# Redesigning a helical minibinder against an NTF2-related export protein

The site on this NTF2-related export protein from Oikopleura dioica poses a mixed chemical problem. Acidic side chains on a helix and the neighboring strands lie beside small hydroxyl groups and nonpolar patches, so a binder has to cover greasy surface without leaving polar groups stranded.

Target sequence: MNDKEFKERTEDAEQAAQQLCDSYYECLDKKRHQIHRMYAESSILIYDGKRLKSQDEIKKQLNEGDESNHRIETLDVQPVDDSMTDGKSSFLISAAGSVRFGTKSAIQKVFNHHFVVAKVDGHLKIISQTVRHFSEIERRR

Starting binder, 92 residues: GRSVLELSDEEFAEAFERVIPLAERFLGPVRARMLRRALEAFRRRGHPPELRRIIRLEVANVMLRIYARFGHALTPEERRFLEERIAGLRSR

Predicted complex (target, then binder):
């Protein structure tokens, strides 16, 4: 792959990842009852160490959580070399930032979410995901 | 050698500033925009250590990708800059 092709493919992956993450957190924060649609039927989510296997388990876990407001502070994407795949696009995303839980509480955590994304029936879907939250000290140090 | 993971916050922010135009040139304006947002986040006071470390790792990964894929197109000064900041990180 020449440099121009690599840059174009990288830019495409960056744009797709940004769009997917914007949609994901908008859905998670404001339309959570539909969040399961961003996953494939057999997707795996590891939520703070808890393994969830299937779209139904993921839906239950995420819908049982408090309301959230995510702010993405950094986003890294690595396209998977698909020269050996039959037209599939896939990539790895690391999104990190802060999330506020609850409507009136100032409980704020650092999140780091990792996504494996691939096309399923013409749509980008989250195939697997790891979700980690870190306690944040409420006052400055 | 001190990699980007070992720099002071001030030294890291200076290195980060120098990476952004390289990222725009080699990876495109979307990547550069996301890096600028991450730098603004890094400079905000009161950041927890985990977020600062995550940001440092992301910048280290950007440096590694540019060096590995576009080393042939770097000026001598750009090459020295990246080599210094990724020393000890390249061996894998």
């Amino acid at each position: 792959m020449n440099d121009k092709e690599f840059k174009e493919r990288t830019e495409d992956a960056e744009q797709a990842a940004q769009q997917l993450c914007d949609s994901y957190y908008e859905c998670l924060d404001k339309k959570r009852h539909q969040i399961h649609r961003m996953y494939a039927e057999s997707s795996i989510l590891i939520y703070d160490g808890k393994r969830l296997k299937s779209q139904d388990e993921i839906k239950k876990q995420l819908n049982e959580g408090d309301e959230s407001n995510h702010r993405i502070e950094t986003l890294d994407v690595q396209p998977v070399d698909d020269s050996m795949t039959d037209g599939k696009s896939s990539f790895l995303i690391s999104a990190a930032g802060s999330v506020r839980f609850g409507t009136k509480s100032a409980i704020q955590k650092v999140f780091n979410h990792h996504f494996v994304v691939a096309k399923v029936d013409g749509h980008l879907k989250i195939i697997s995901q790891t979700v980690r939250h870190f306690s944040e000290i409420e006052r400055r140090r | 050698g001190r990699s980007v993971l070992e720099l002071s916050d001030e030294e890291f922010a200076e290195a980060f500033e120098r990476v952004i135009p390289l990222a725009e040139r080699f990876l495109g304006p979307v990547r550069a925009r996301m890096l600028r947002r991450a730098l603004e986040a890094f400079r905000r006071r009161g950041h927890p250590p985990e977020l600062r470390r995550i940001i440092r790792l992301e910048v280290a990964n950007v440096m590694l990708r540019i060096y590995a894929r576009f080393g042939h197109a770097l000026t001598p000064e750009e090459r020295r800059f990246l080599e210094e900041r990724i020393a000890g990180l390249r061996s894998r």

All structures and outcomes here were predicted by models, and none was checked at the bench. Each variant was built on the best design so far, called the reference, and compared with it. Residues belong to the binder unless marked as the target's.

## R31I/R45Y/L51M

With R31I/R45Y/L51M, the binder was predicted to bind much less readily. R31 had formed salt bridges with target E14 and D76, which isoleucine cannot do. L51 had rested against target E73, A96 and V110, while loop residue R45 had no stable contact. The variant could not be placed reliably, leaving its contacts uncertain and the responsible change unknown.

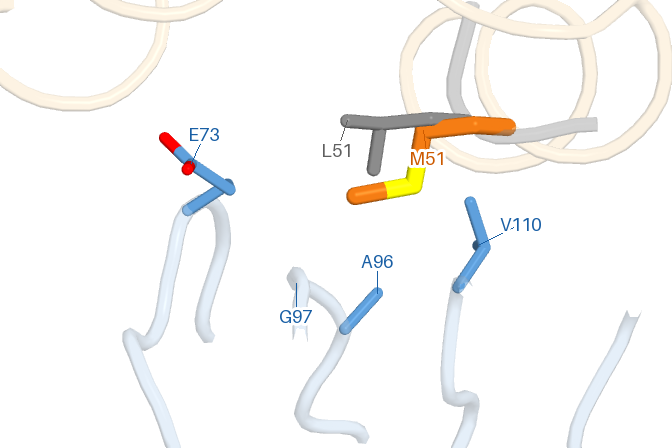
L51M near target E73, A96, G97 and V110, with the old side chain gray, the new one orange and target residues blue. Throughout, dashed lines are the polar contacts of just the one model drawn; only those that persist from model to model count as bonds in the text.

## P48D/F70A

Modeling suggested that P48D/F70A cost a great deal of affinity. Loop residue P48 had lain against target V110 and E136, and F70, in helix 3, against target D3 and F6. Adding an acid near a glutamate and removing an aromatic ring could each hurt, but no trustworthy pose emerged.

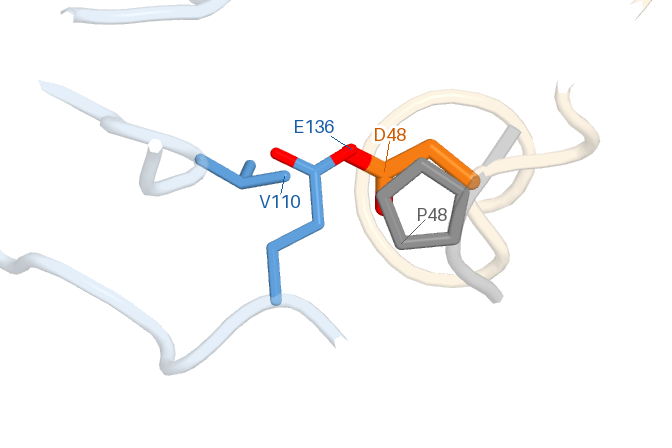
P48D, laid onto the earlier design's pose, near target V110 and E136.

## F70Y

Predicted binding with F70Y worsened sharply. Tyrosine still touched target D3 but lost target F6, and the hydrogen bond from H72 to target D3 disappeared. The added hydroxyl may have fitted poorly enough to disturb this end of helix 3.

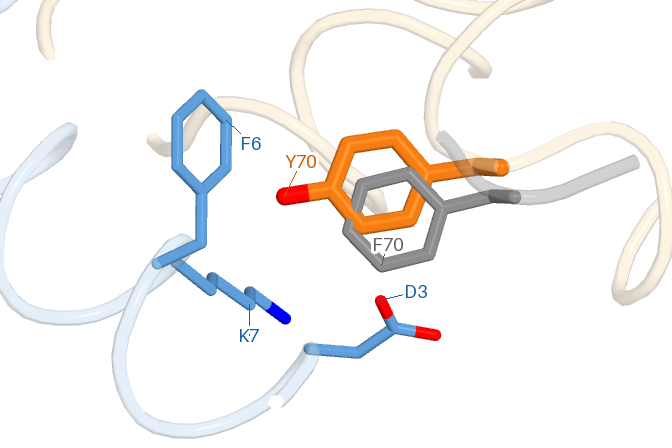
F70Y with target D3, F6 and K7.

## I55V

When I55V was made in helix 3, predicted binding stayed about level. The shorter valine only grazed target T74, where isoleucine had packed. Meanwhile H47 replaced R44 as a polar partner of target E73. The extra methyl group seemed dispensable, but the starting design remained the reference.

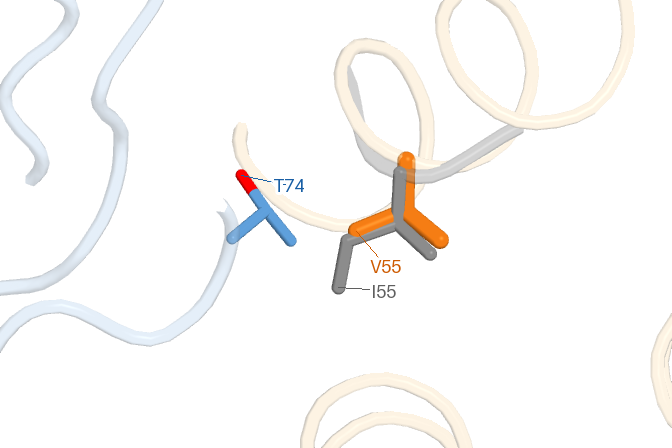
I55V beside target T74.

## E14A/A38S/R69H

Carrying E14A/A38S/R69H, the binder was expected to bind more readily. Position 14 made no lasting contact before or after. In helix 2, A38 had packed on target T74, whereas serine hydrogen-bonded to the backbone of target E73. H69 stayed against target F6 but gave up arginine's salt bridge to target D3 and its hydrogen bonds to the backbone of target M1 and N2.

A small hydroxyl plausibly suited the exposed strand backbone, though no change was tested alone. All three were carried forward.

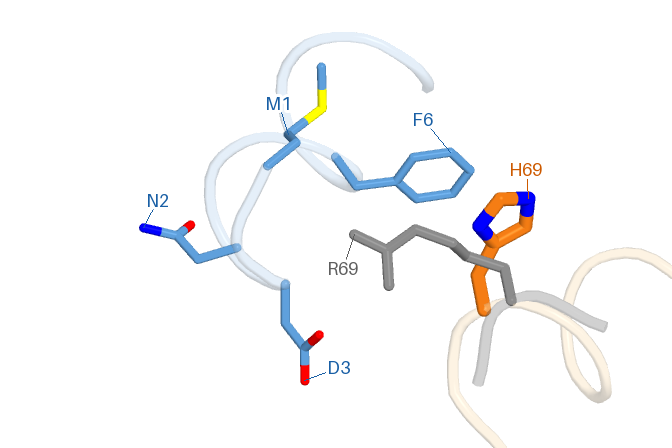
R69H with target M1, N2, D3 and F6.

## L27F/R31Q

The model indicated a large loss of affinity upon L27F/R31Q. F27, in helix 1, touched target T10 as leucine had. Q31, in helix 2, still reached target E14 and hydrogen-bonded to target D76, but both salt bridges went, along with the bond to the backbone of target L75. A neutral amide was probably a poor substitute between two acids, although the larger ring may also have contributed.

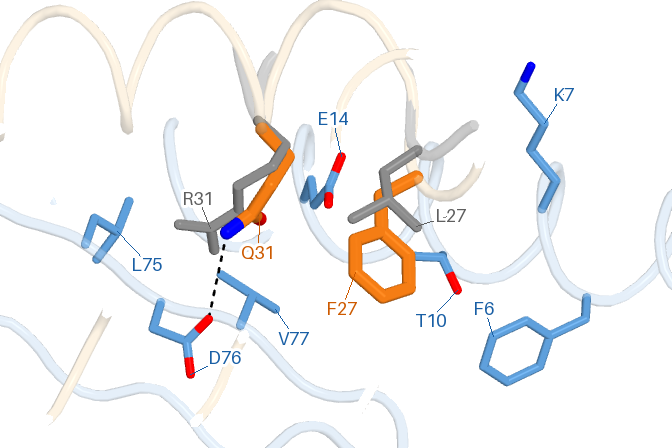
L27F and R31Q among target F6, K7, T10, E14, L75, D76 and V77.

## E58Q

Computed binding with E58Q improved. In the reference, this helix 3 glutamate had hydrogen-bonded only to target T74. Glutamine kept that bond, added bonds to the side chain and backbone of target S94, and packed against target T74 and D76. S38 also switched its hydrogen bond to target T74.

The likely explanation was that an amide both donates and accepts hydrogen bonds, and puts no negative charge beside target D76. This variant became the reference.

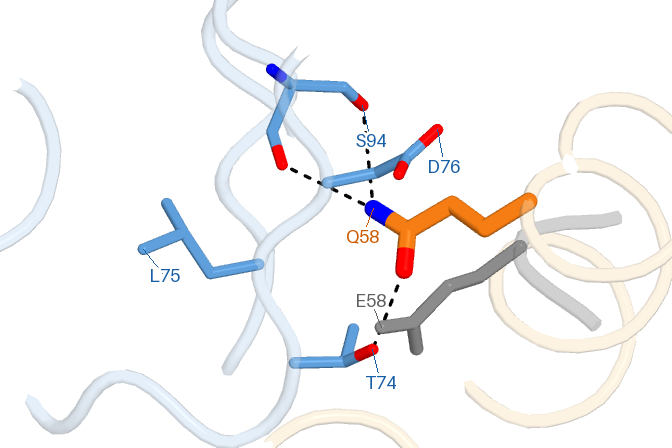
E58Q with target T74, L75, D76 and S94.

## R31Q

Making R31Q alone sent predicted binding down. Glutamine stayed against target E14 but lost both salt bridges and its contacts with target D76 and L75. This isolated change supported the idea that the acidic pair favors a long, positive side chain.

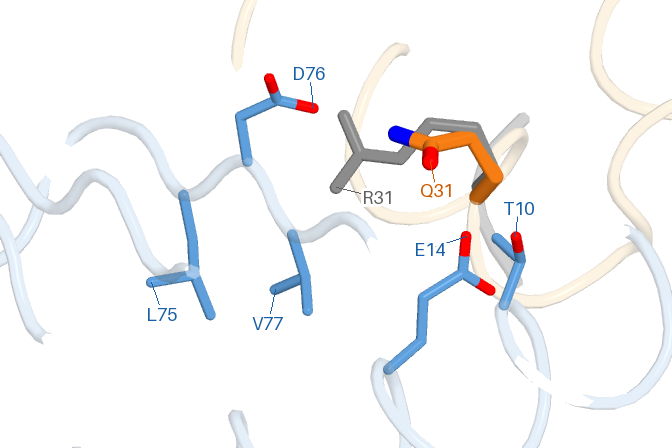
R31Q with target T10, E14, L75, D76 and V77.

## V30D

With V30D, the binder was modeled to bind about as before. Aspartate lay against target E14 just as valine had, at the start of helix 2. Solvent exposure or neighboring R31 may have softened the expected repulsion. The change was not kept.

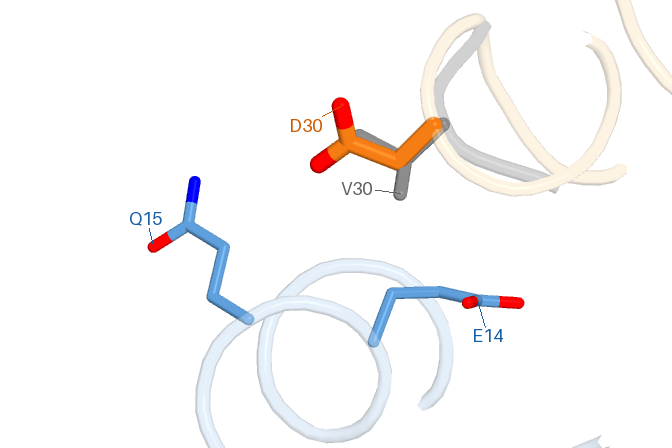
V30D near target E14 and Q15.

## F26A/H47Q

Modeling suggested that the binder gained affinity upon F26A/H47Q. Before and after, position 26 in helix 1 only brushed target K7, and loop position 47 only brushed target E73. Farther away, R65 gained a hydrogen bond to the backbone of target V77. Contacts at the changed positions did not explain the gain. Both changes entered the reference.

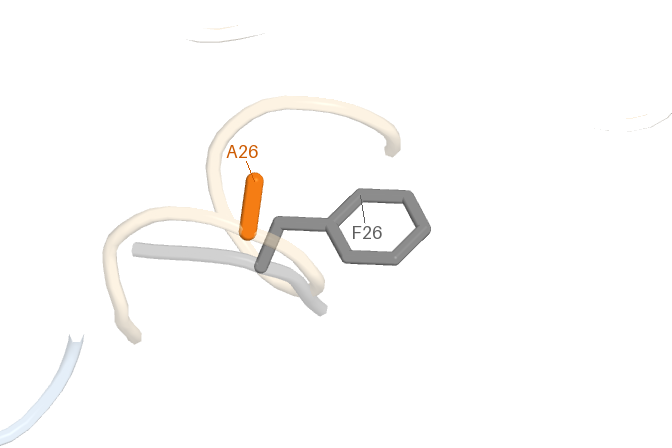
F26A, with no target residue close enough to be drawn.

## L27I/E50R/I54R

Binding with L27I/E50R/I54R was predicted to be far weaker. The pose shifted, and position 27 moved from target F6 to target E14. In helix 3, R50 stayed on target F134, while R54 kept touching target A96 and hydrogen-bonded to target N112 instead of packing on it. A charge may have been unwelcome on that largely nonpolar patch, but the three effects could not be separated.

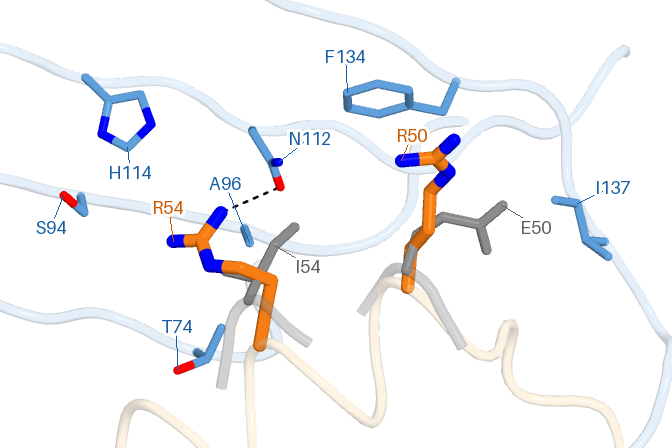
E50R and I54R with target T74, S94, A96, N112, H114, F134 and I137.

## R25K/S38F

Introducing R25K/S38F lowered predicted binding. K25 preserved a backbone hydrogen bond to target K7, which needs no particular side chain. F38 traded serine's bond to target T74 for packing across target T74, L75 and D76. The ring may have crowded its neighbors, since R31 stopped packing on target D76 and M34 left target L75.

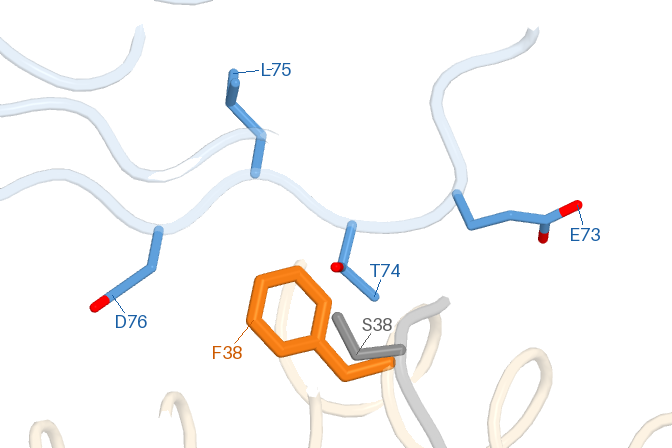
S38F against target E73, T74, L75 and D76.

## G28R/S38T/Q47K

Given G28R/S38T/Q47K, the binder was expected to bind far less readily. Two salt bridges appeared, from R28 to target E11 and K47 to target E73, at loop positions that had scarcely made contact. However, R28 also approached the positive target K7, and T38 lost the hydrogen bond to target T74. Those costs, or the loss of glycine's backbone freedom, may have outweighed the new ion pairs.

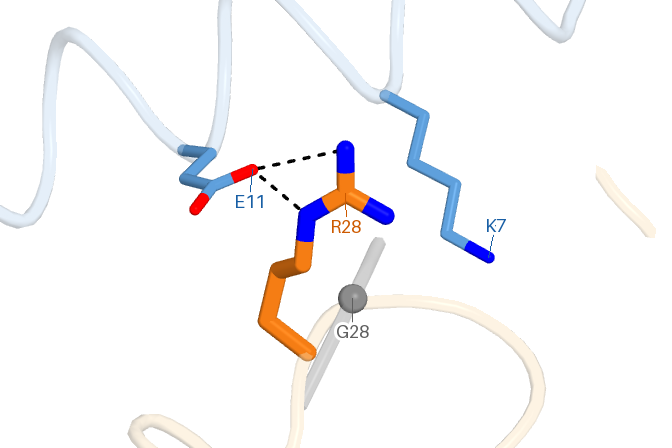
G28R with target K7 and E11.

## L27A

In the model, L27A reduced affinity. Alanine touched target T10 rather than target F6, and R31 lost its salt bridge and packing with target D76. Leucine may therefore have both covered the target's aromatic ring and helped position the nearby arginine.

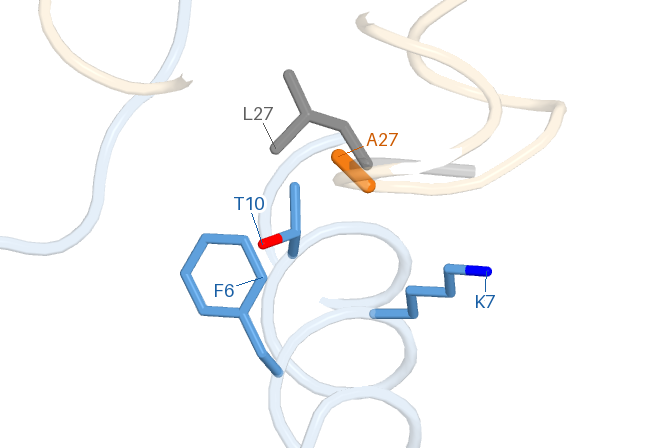
L27A with target F6, K7 and T10.

## R31F/E50A/A87R

Predicted binding with R31F/E50A/A87R fell steeply. F31 packed against target T10 and V77, abandoning the acidic pair. A50 touched target V110 as well as target F134, and position 87 stayed clear of the interface. Given the result for R31Q alone, the missing arginine was the leading suspect.

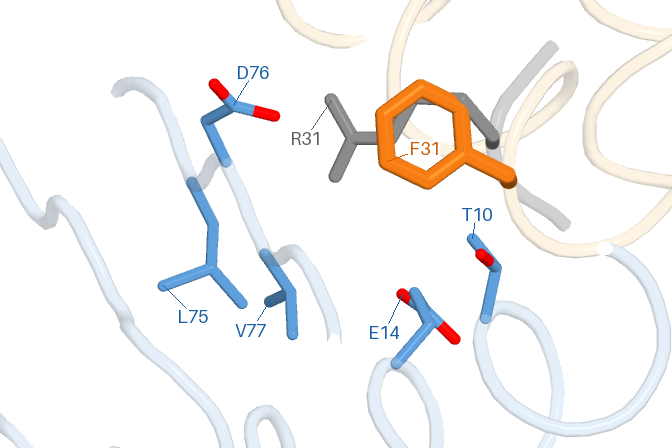
R31F with target T10, E14, L75, D76 and V77.

## R25K/L27R/I54E

Making R25K/L27R/I54E drove computed binding far down. K25 lost the backbone bond to target K7, and R27 left target F6 for a salt bridge with target E14. E54 touched target A96 and hydrogen-bonded to target N112, much as R54 had. Replacing nonpolar packing with charged groups plausibly hurt, though position 54 was never changed alone.

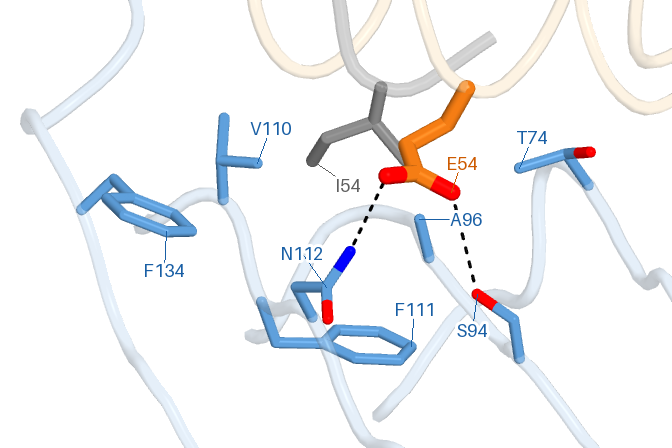
I54E with target T74, S94, A96, V110, F111, N112 and F134.

## E24R/R31E/Q58E

With E24R/R31E/Q58E, the binder was predicted to bind much less readily. E24, in helix 1, had been only marginally near target K7, while R31 and Q58 had both engaged target D76. The changes would put like charges together at all three places. That suggested repulsion, but there was no dependable pose to confirm it.

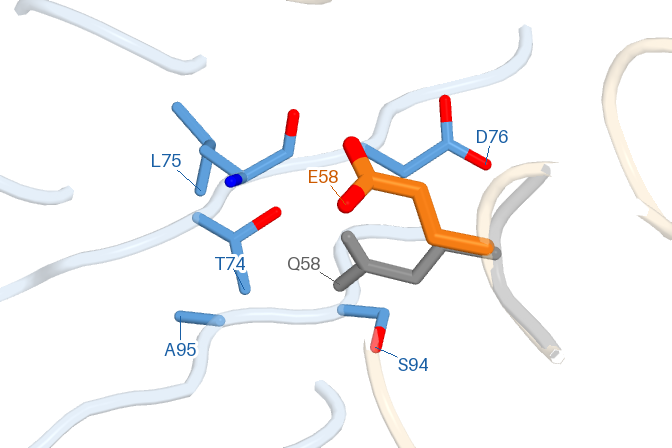
Q58E, laid onto the earlier design's pose, with target T74, L75, D76, S94 and A95.

## What this target wants from a binder

The best design carried E14A/F26A/A38S/H47Q/E58Q/R69H. It was predicted to bind far better than the start, with a confidently modeled interface.

Final sequence: GRSVLELSDEEFAAAFERVIPLAERALGPVRARMLRRSLEAFRRRGQPPELRRIIRLQVANVMLRIYAHFGHALTPEERRFLEERIAGLRSR

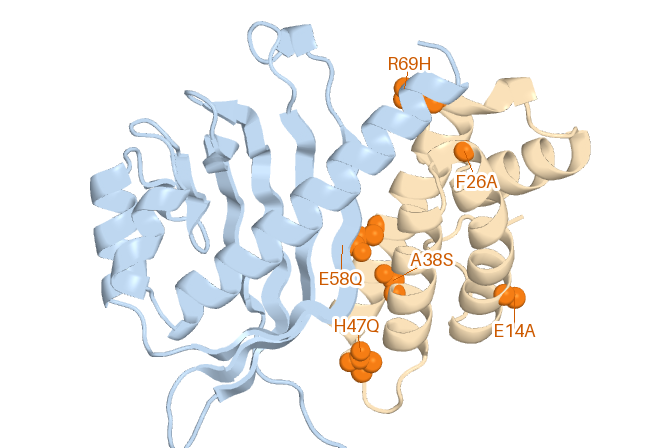
The final complex, with the target pale blue, the binder pale orange and side chains that differ from the start as orange spheres.

The predictions favored a polar center with well-matched partners: arginine at 31 between target E14 and D76, and neutral glutamine at 58 bonding to target T74 and S94. A small serine at 38 also appeared to suit target T74, although it arrived with other changes. R65 and R44, never varied, supplied salt bridges to target D76 and E73.

Around that center, the models favored leucine at 27 against target F6, and phenylalanine over tyrosine at 70, with H69 and H72 nearby on the target's helix. P48, L51 and I54 covered the patch around target A96 and V110, though the evidence for them came only from combined changes. Positions 30 and 55 tolerated the replacements tried.

The predictions argued against removing the positive charge at 31, putting an acid at 58 or shrinking 27, and less directly against bulk at 38 or charge at 54. Extra salt bridges at the rim were no guarantee of better predicted binding when existing packing and hydrogen bonds were lost alongside them.